Side-chain swaps in a minibinder against a CRM domain

This site on a CRM domain-containing protein from Pseudomonadota posed a mixed chemical problem: arginines, a lysine and two histidines lay alongside a small hydrophobic patch on the strands. A binder had to cover nonpolar surface while accommodating polar groups that are costly to take out of water.

Target sequence: MELTPDQRRHLRGLAHHLNPVVMIGNQGLTDAVLREIAANLDAHELIKIRVLGDDRALREEFLQKICADLGAAAVQHIGKLLLIYRATASNGDKPKIALPKAKKSKA

Starting minibinder, 86 residues: SRRAFKRRIRELAKKGYAAKTEKELKEILKEMLRSEFAAFLEENPGASEKEKKEKKALLEEIKRYVDEMDFQEAQEYLDFLVELLL

Computed backbone of the complex, before any changes:
């Protein structure tokens, strides 16, 4: 899933005020954690994930795998937090989060 | 006022970019978050006590995550807060 730079910036701003809803602990990115992430994406579209540990390369690997497996977009990897987005498009429902279109948004 | 808030954020950002230690940078980041809360209160005089409490708790939680950062992560967070708040 691809985001425009304006869309990514918009999502980063919104995510600033979110609490993490999922934690990736010592056992890493398990199937149970992936299911929890998927459920939270369905509920919130934009979520913050906390990752225990000091391994930045591993956190980036988790981010890429989550996005690949769940069809989500990587919004940001900041500190020990991963921010991801997946629009709720099911059932004709409007997405909960409005994204800037291809046109430039007000600066 | 929004103008005073942005002036404060610019002043804090200058100090943050000049910071030589992780501890110094983290304190600057926390002050930026405190300034954000103060601006929220000024801009939302009609906010309920529940909304104020929730916003404050959220920013306190973010300060805890700042404490867990290393210097590079804190520098990246400074760039993010500057973009967000200005």
């Amino acid at each position: 899933m691809e985001l425009t730079p304006d869309q990514r910036r918009h999502l980063r701003g919104l995510a600033h005020h979110l609490n993490p809803v999922v934690m990736i602990g010592n056992q890493g990115l398990t199937d149970a954690v992936l299911r929890e992430i998927a459920a939270n994406l369905d509920a919130h579209e934009l979520i913050k994930i906390r990752v225990l540990g000091d391994d930045r390369a591993l956190r980036e690997e988790f981010l890429q795998k989550i996005c690949a497996d769940l069809g989500a977009a990587a919004v940001q990897h900041i500190g020990k937090l991963l921010l991801i987005y997946r629009a709720t498009a099911s059932n004709g429902d409007k997405p909960k989060i409005a994204l800037p279109k291809a046109k430039k948004s007000k600066a | 006022s929004r103008r005073a808030f942005k002036r404060r954020i610019r002043e804090l950002a200058k100090k943050g970019y000049a910071a030589k230690t992780e501890k110094e940078l983290k304190e600057i980041l926390k002050e930026m978050l405190r300034s954000e809360f103060a601006a929220f209160l000024e801009e939302n005089p009609g906010a309920s006590e529940k909304e104020k409490k929730e916003k404050k708790a959220l920013l306190e939680e973010i300060k805890r995550y700042v404490d867990e950062m290393d210097f590079q992560e804190a520098q990246e967070y400074l760039d993010f807060l500057v973009e967000l708040l200005l």

All structures and binding outcomes here were computed, and none was measured.

The starting binder engaged the target mainly through helices 3 and 4. Its Y65 lay against target P20, R50 and L81, and its Y77 against target I78. Each mutant was made from, and compared with, the best design so far, the incumbent.

1. E73G was predicted to impair binding. In helix 4, the binder's glutamate had formed salt bridges with target R56, R59 and K80 and rested against G79. The mutant could not be placed reliably, probably because glycine gave up that charge pairing and also favors helices poorly.

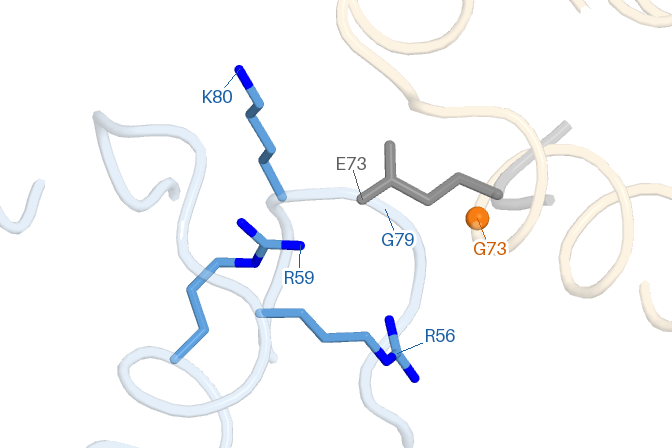
E73G beside target R56, R59, G79 and K80, with the old side chain gray, the new residue orange and target residues blue. The close-ups each come from a single predicted structure, whose polar contacts are dashed; only those that persist from model to model count as bonds in the text.

2. M69R was predicted to bind far more weakly. The methionine, in the loop between binder helices 3 and 4, had touched target G79. No dependable binding geometry emerged, but a positive charge so near target K80 may have been repelled.

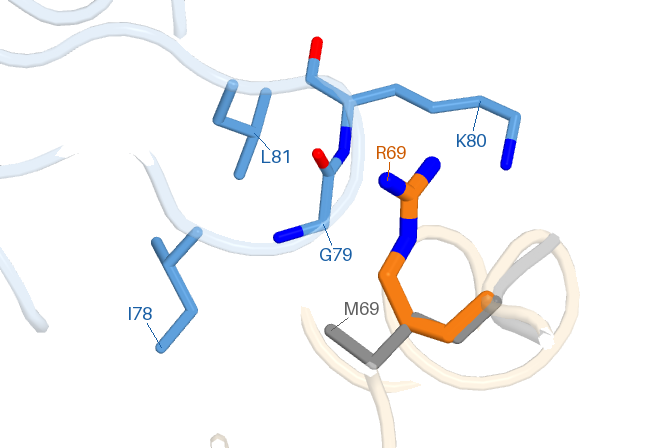
M69R laid onto the incumbent's pose, with target I78, G79, K80 and L81.

3. With E76D+F80P, the modelled interaction became much weaker. In binder helix 4, E76 had paired with target R56, while F80 had covered target R12, H16 and I78. The mutant's placement was uncertain. Proline could have broken the helix as well as removing the ring, and aspartate has less reach, but the effects were not separated.

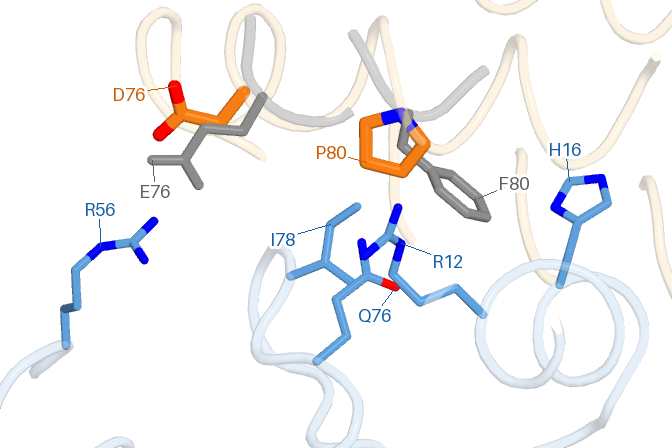
E76D+F80P superimposed on the incumbent's pose, with target R12, H16, R56, Q76 and I78.

4. L84V was predicted to improve binding and became the incumbent. Leucine in helix 4 had contacted target G13 and H16; valine kept both and added R12. Elsewhere, binder L58 gained contact with target N19, and binder F80 with target L83. The smaller side chain perhaps let the two surfaces settle closer together.

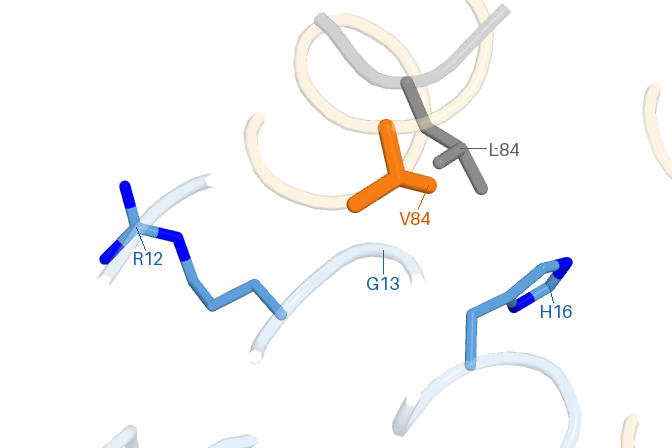
L84V with target R12, G13 and H16.

5. V84H was expected to hurt badly. Valine had fitted against R12, G13 and H16 on the target helix, whereas histidine yielded no trustworthy complex. A larger, more polar ring probably did not suit this close approach to a glycine.

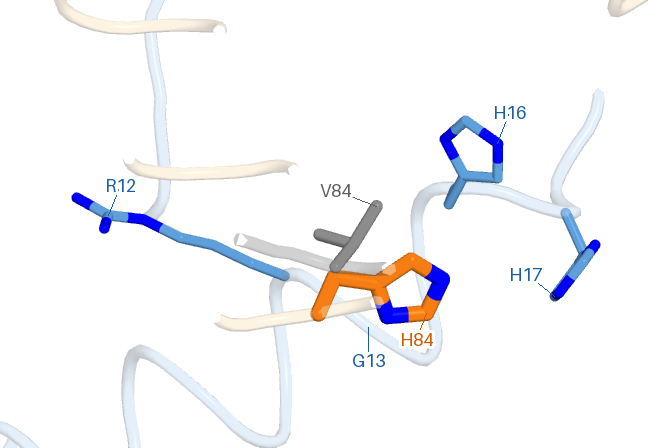
V84H with target R12, G13, H16 and H17.

6. E36Q+E68Y was predicted to be strongly deleterious. Binder E36, in helix 2, had leaned on and hydrogen-bonded to target H16, and binder E68, in helix 3, had shared a backbone hydrogen bond with target K80. The mutant lacked a well-defined binding mode. Losing two negative charges opposite a basic surface was a plausible cause, though neither swap could be blamed individually.

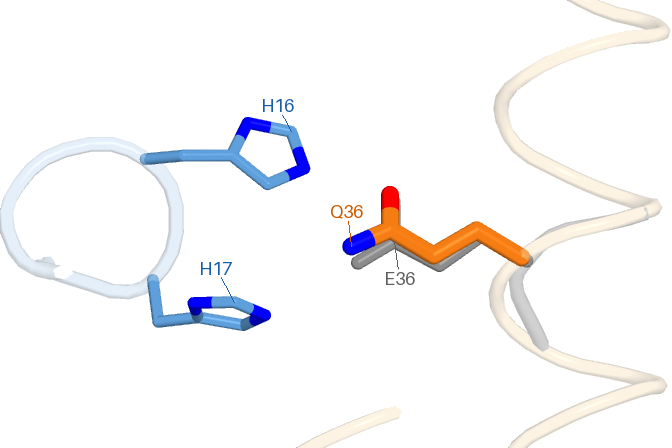
E36Q laid onto the incumbent's pose, with target H16 and H17.

7. E61Q+F80Y was predicted to bind more tightly, and both swaps were carried forward. Binder position 61, in helix 3, made no persistent target contact before or after. The tyrosine retained phenylalanine's packing on target R12, H16 and I78 and added hydrogen bonds to the backbone of R12 and H16. It no longer touched target Q76 or L83, and binder E83 lost its packing on target R9. The new hydrogen bonds seemed the likeliest source of the gain, although F80Y was not tested alone.

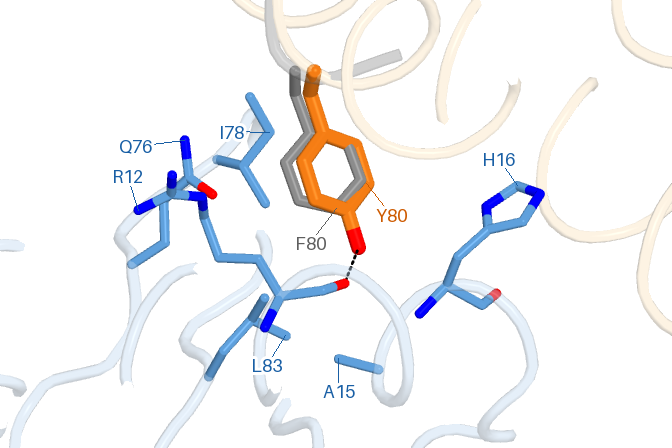
F80Y with target R12, A15, H16, Q76, I78 and L83.

8. K55S+Y80R greatly weakened the modelled interaction. Binder K55, in helix 3, had hydrogen-bonded to target H17, while binder Y80 had combined ring packing with bonds to the target backbone. No reliable arrangement replaced these. Serine may have been too short, and arginine unwelcome beside target R12; either could have contributed.

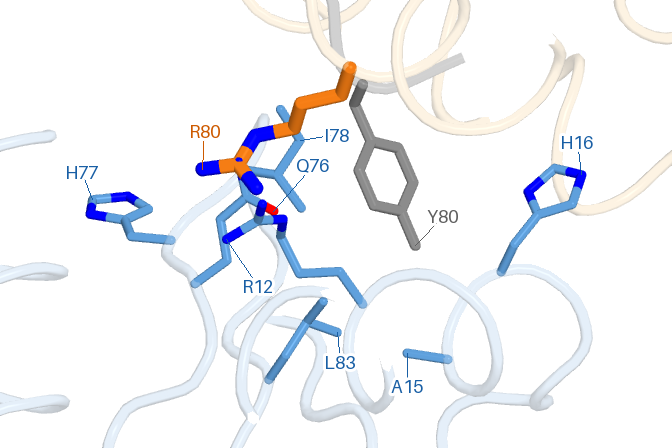
Y80R overlaid on the incumbent's pose, with target residues including R12, H16 and I78.

9. E73H was predicted to impair binding severely. In this incumbent, the glutamate had bridged target R59 and K80 and touched G79. Like glycine earlier, histidine left the complex poorly defined. Neither carries a negative charge, which suggested that the carboxylate mattered here.

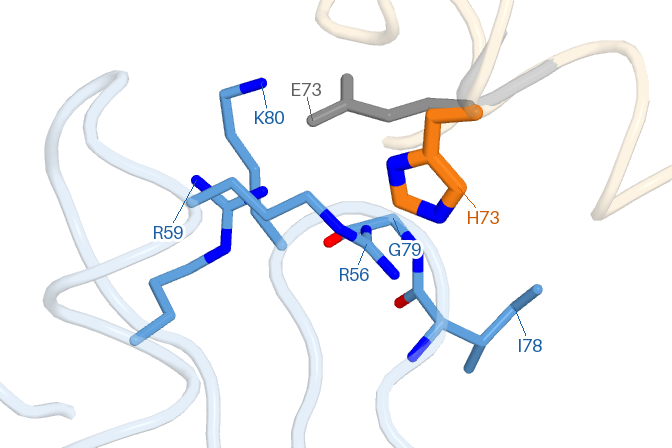
E73H laid onto the incumbent's pose, with target R56, R59, I78, G79 and K80.

10. For E36K, the prediction was much weaker binding. The glutamate had hydrogen-bonded to target H16 and H17, and the mutant found no convincing position. A lysine side chain cannot accept hydrogen bonds as a carboxylate does, and its charge probably opposed the basic target.

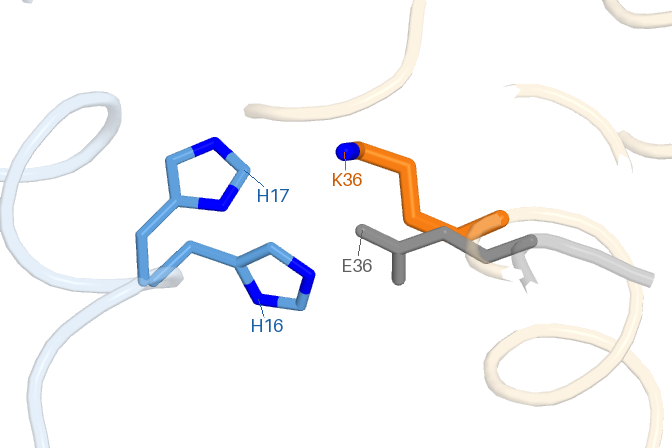
E36K with target H16 and H17.

11. L59P was expected to hurt. The leucine in binder helix 3 had only grazed target H16, and proline made no lasting contact. So small a change in contacts explained little; distortion of the helix by proline was more likely responsible.

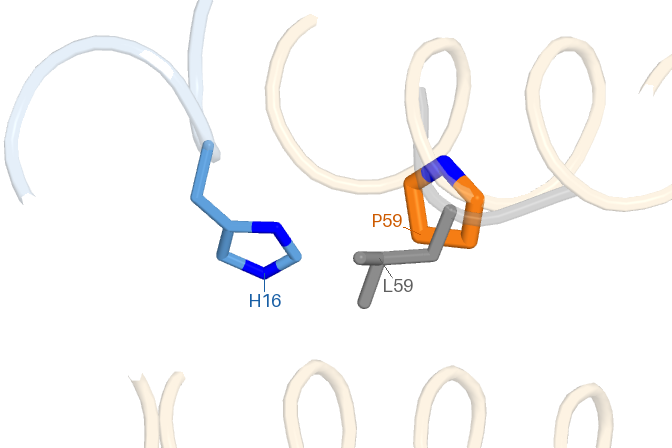
L59P with target H16.

12. E76Y+V84N was predicted to be highly deleterious. It removed the acid that had paired with target R56 and put a polar amide where valine had met target G13 and H16. With the resulting complex uncertain, the loss could not be divided between charge and packing.

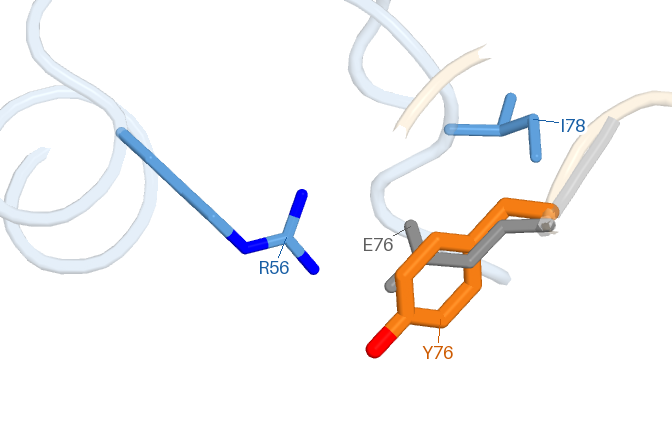
E76Y superimposed on the incumbent's pose, with target R56 and I78.

13. The modelled interaction was far weaker with E76F+Y80N. Phenylalanine could not replace the salt bridge to target R56, and asparagine was probably too small to span target R12, H16 and I78 as tyrosine had. The mutant had no dependable orientation, and either swap might have been enough.

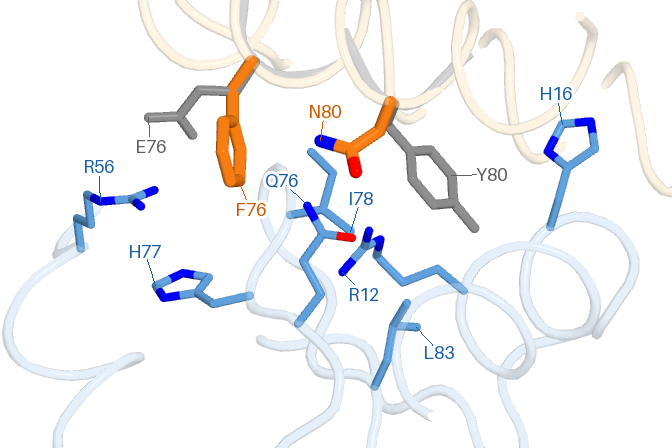
E76F+Y80N overlaid on the incumbent's pose, with target residues including R12, H16, R56 and I78.

14. E76F alone was predicted to bind much more weakly. Even with binder Y80 intact, replacing the partner of target R56 left no credible complex. This swap was therefore sufficient for a large loss, presumably because an aromatic ring was a poor substitute for the charge pair.

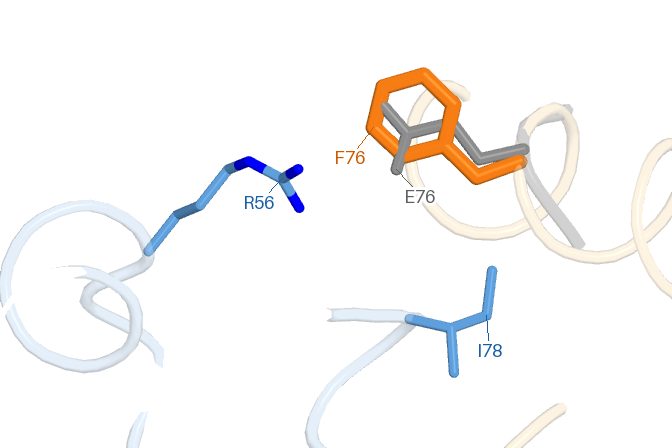
E76F laid onto the incumbent's pose, with target R56 and I78.

15. E83D was predicted to be neutral, so the incumbent kept its glutamate. Both acids, near the end of binder helix 4, formed a salt bridge with target R12. The flexible arginine could apparently accommodate the shorter side chain.

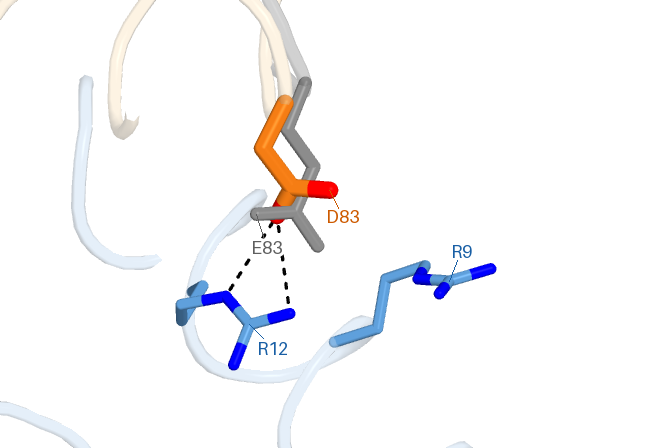
E83D with target R9 and R12.

16. I62Q strengthened the modelled interaction and was carried forward. Isoleucine in helix 3 had merely brushed target H16, whereas glutamine hydrogen-bonded to its backbone. Binder E83 also regained its packing on target R9. The longer, polar side chain seemed to turn a marginal contact into a specific one.

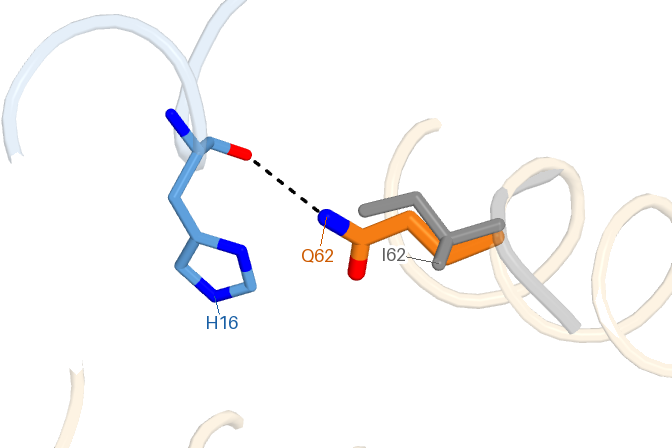
I62Q with target H16.

17. Q62Y was predicted to impair binding. Tyrosine hydrogen-bonded to target K48 and the backbone of L18 and lay against L81, but it gave up the bond to the H16 backbone. The new contacts apparently did not repay that loss or the cost of fitting a bulky ring.

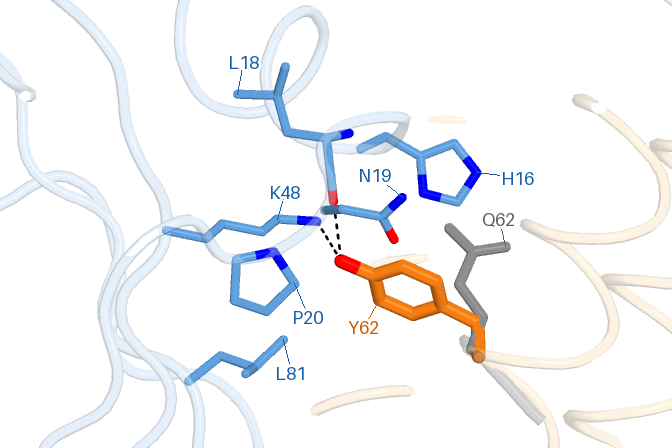
Q62Y with target H16, L18, N19, P20, K48 and L81.

The best design overall was mutant 16, carrying E61Q+I62Q+F80Y+L84V. Its interface was modelled with confidence, and it was predicted to bind far more tightly than the start.

Final sequence: SRRAFKRRIRELAKKGYAAKTEKELKEILKEMLRSEFAAFLEENPGASEKEKKEKKALLEQQKRYVDEMDFQEAQEYLDYLVEVLL

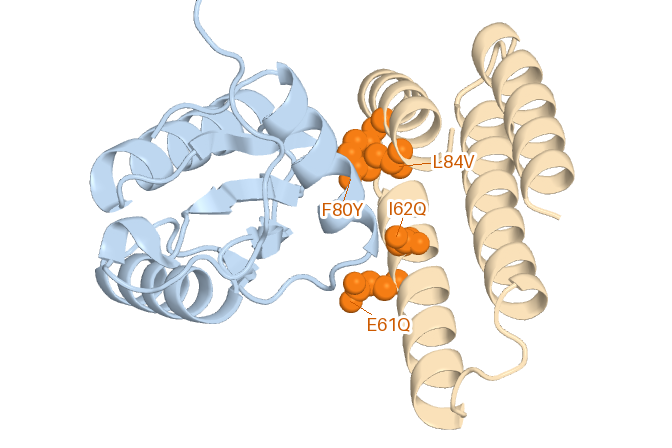
The final complex, with the target pale blue, the binder pale orange and side chains that differ from the start as orange spheres.

The predictions favored a binder that met this target's basic and polar groups with acids: E73 for target R59 and K80, E76 for target R56, and E36 for the target histidines. At binder position 83, either acid served target R12. Binder E68 paired with target R50, and binder Y65 and Y77 covered the hydrophobic patch, though their individual contributions were not tested.

Around target H16, the preferred combination was a compact nonpolar valine at binder position 84, a tyrosine at 80 that both packed and reached the target backbone, and a glutamine at 62 that also bonded to that backbone. The predictions argued against removing the acids at binder positions 36, 73 and 76, placing positive charge at 36 or 69, using histidine at 84 or tyrosine at 62, and putting proline in the interface helices. Every mutant without the ring at 80 was also predicted to bind much more weakly, although each carried a second swap.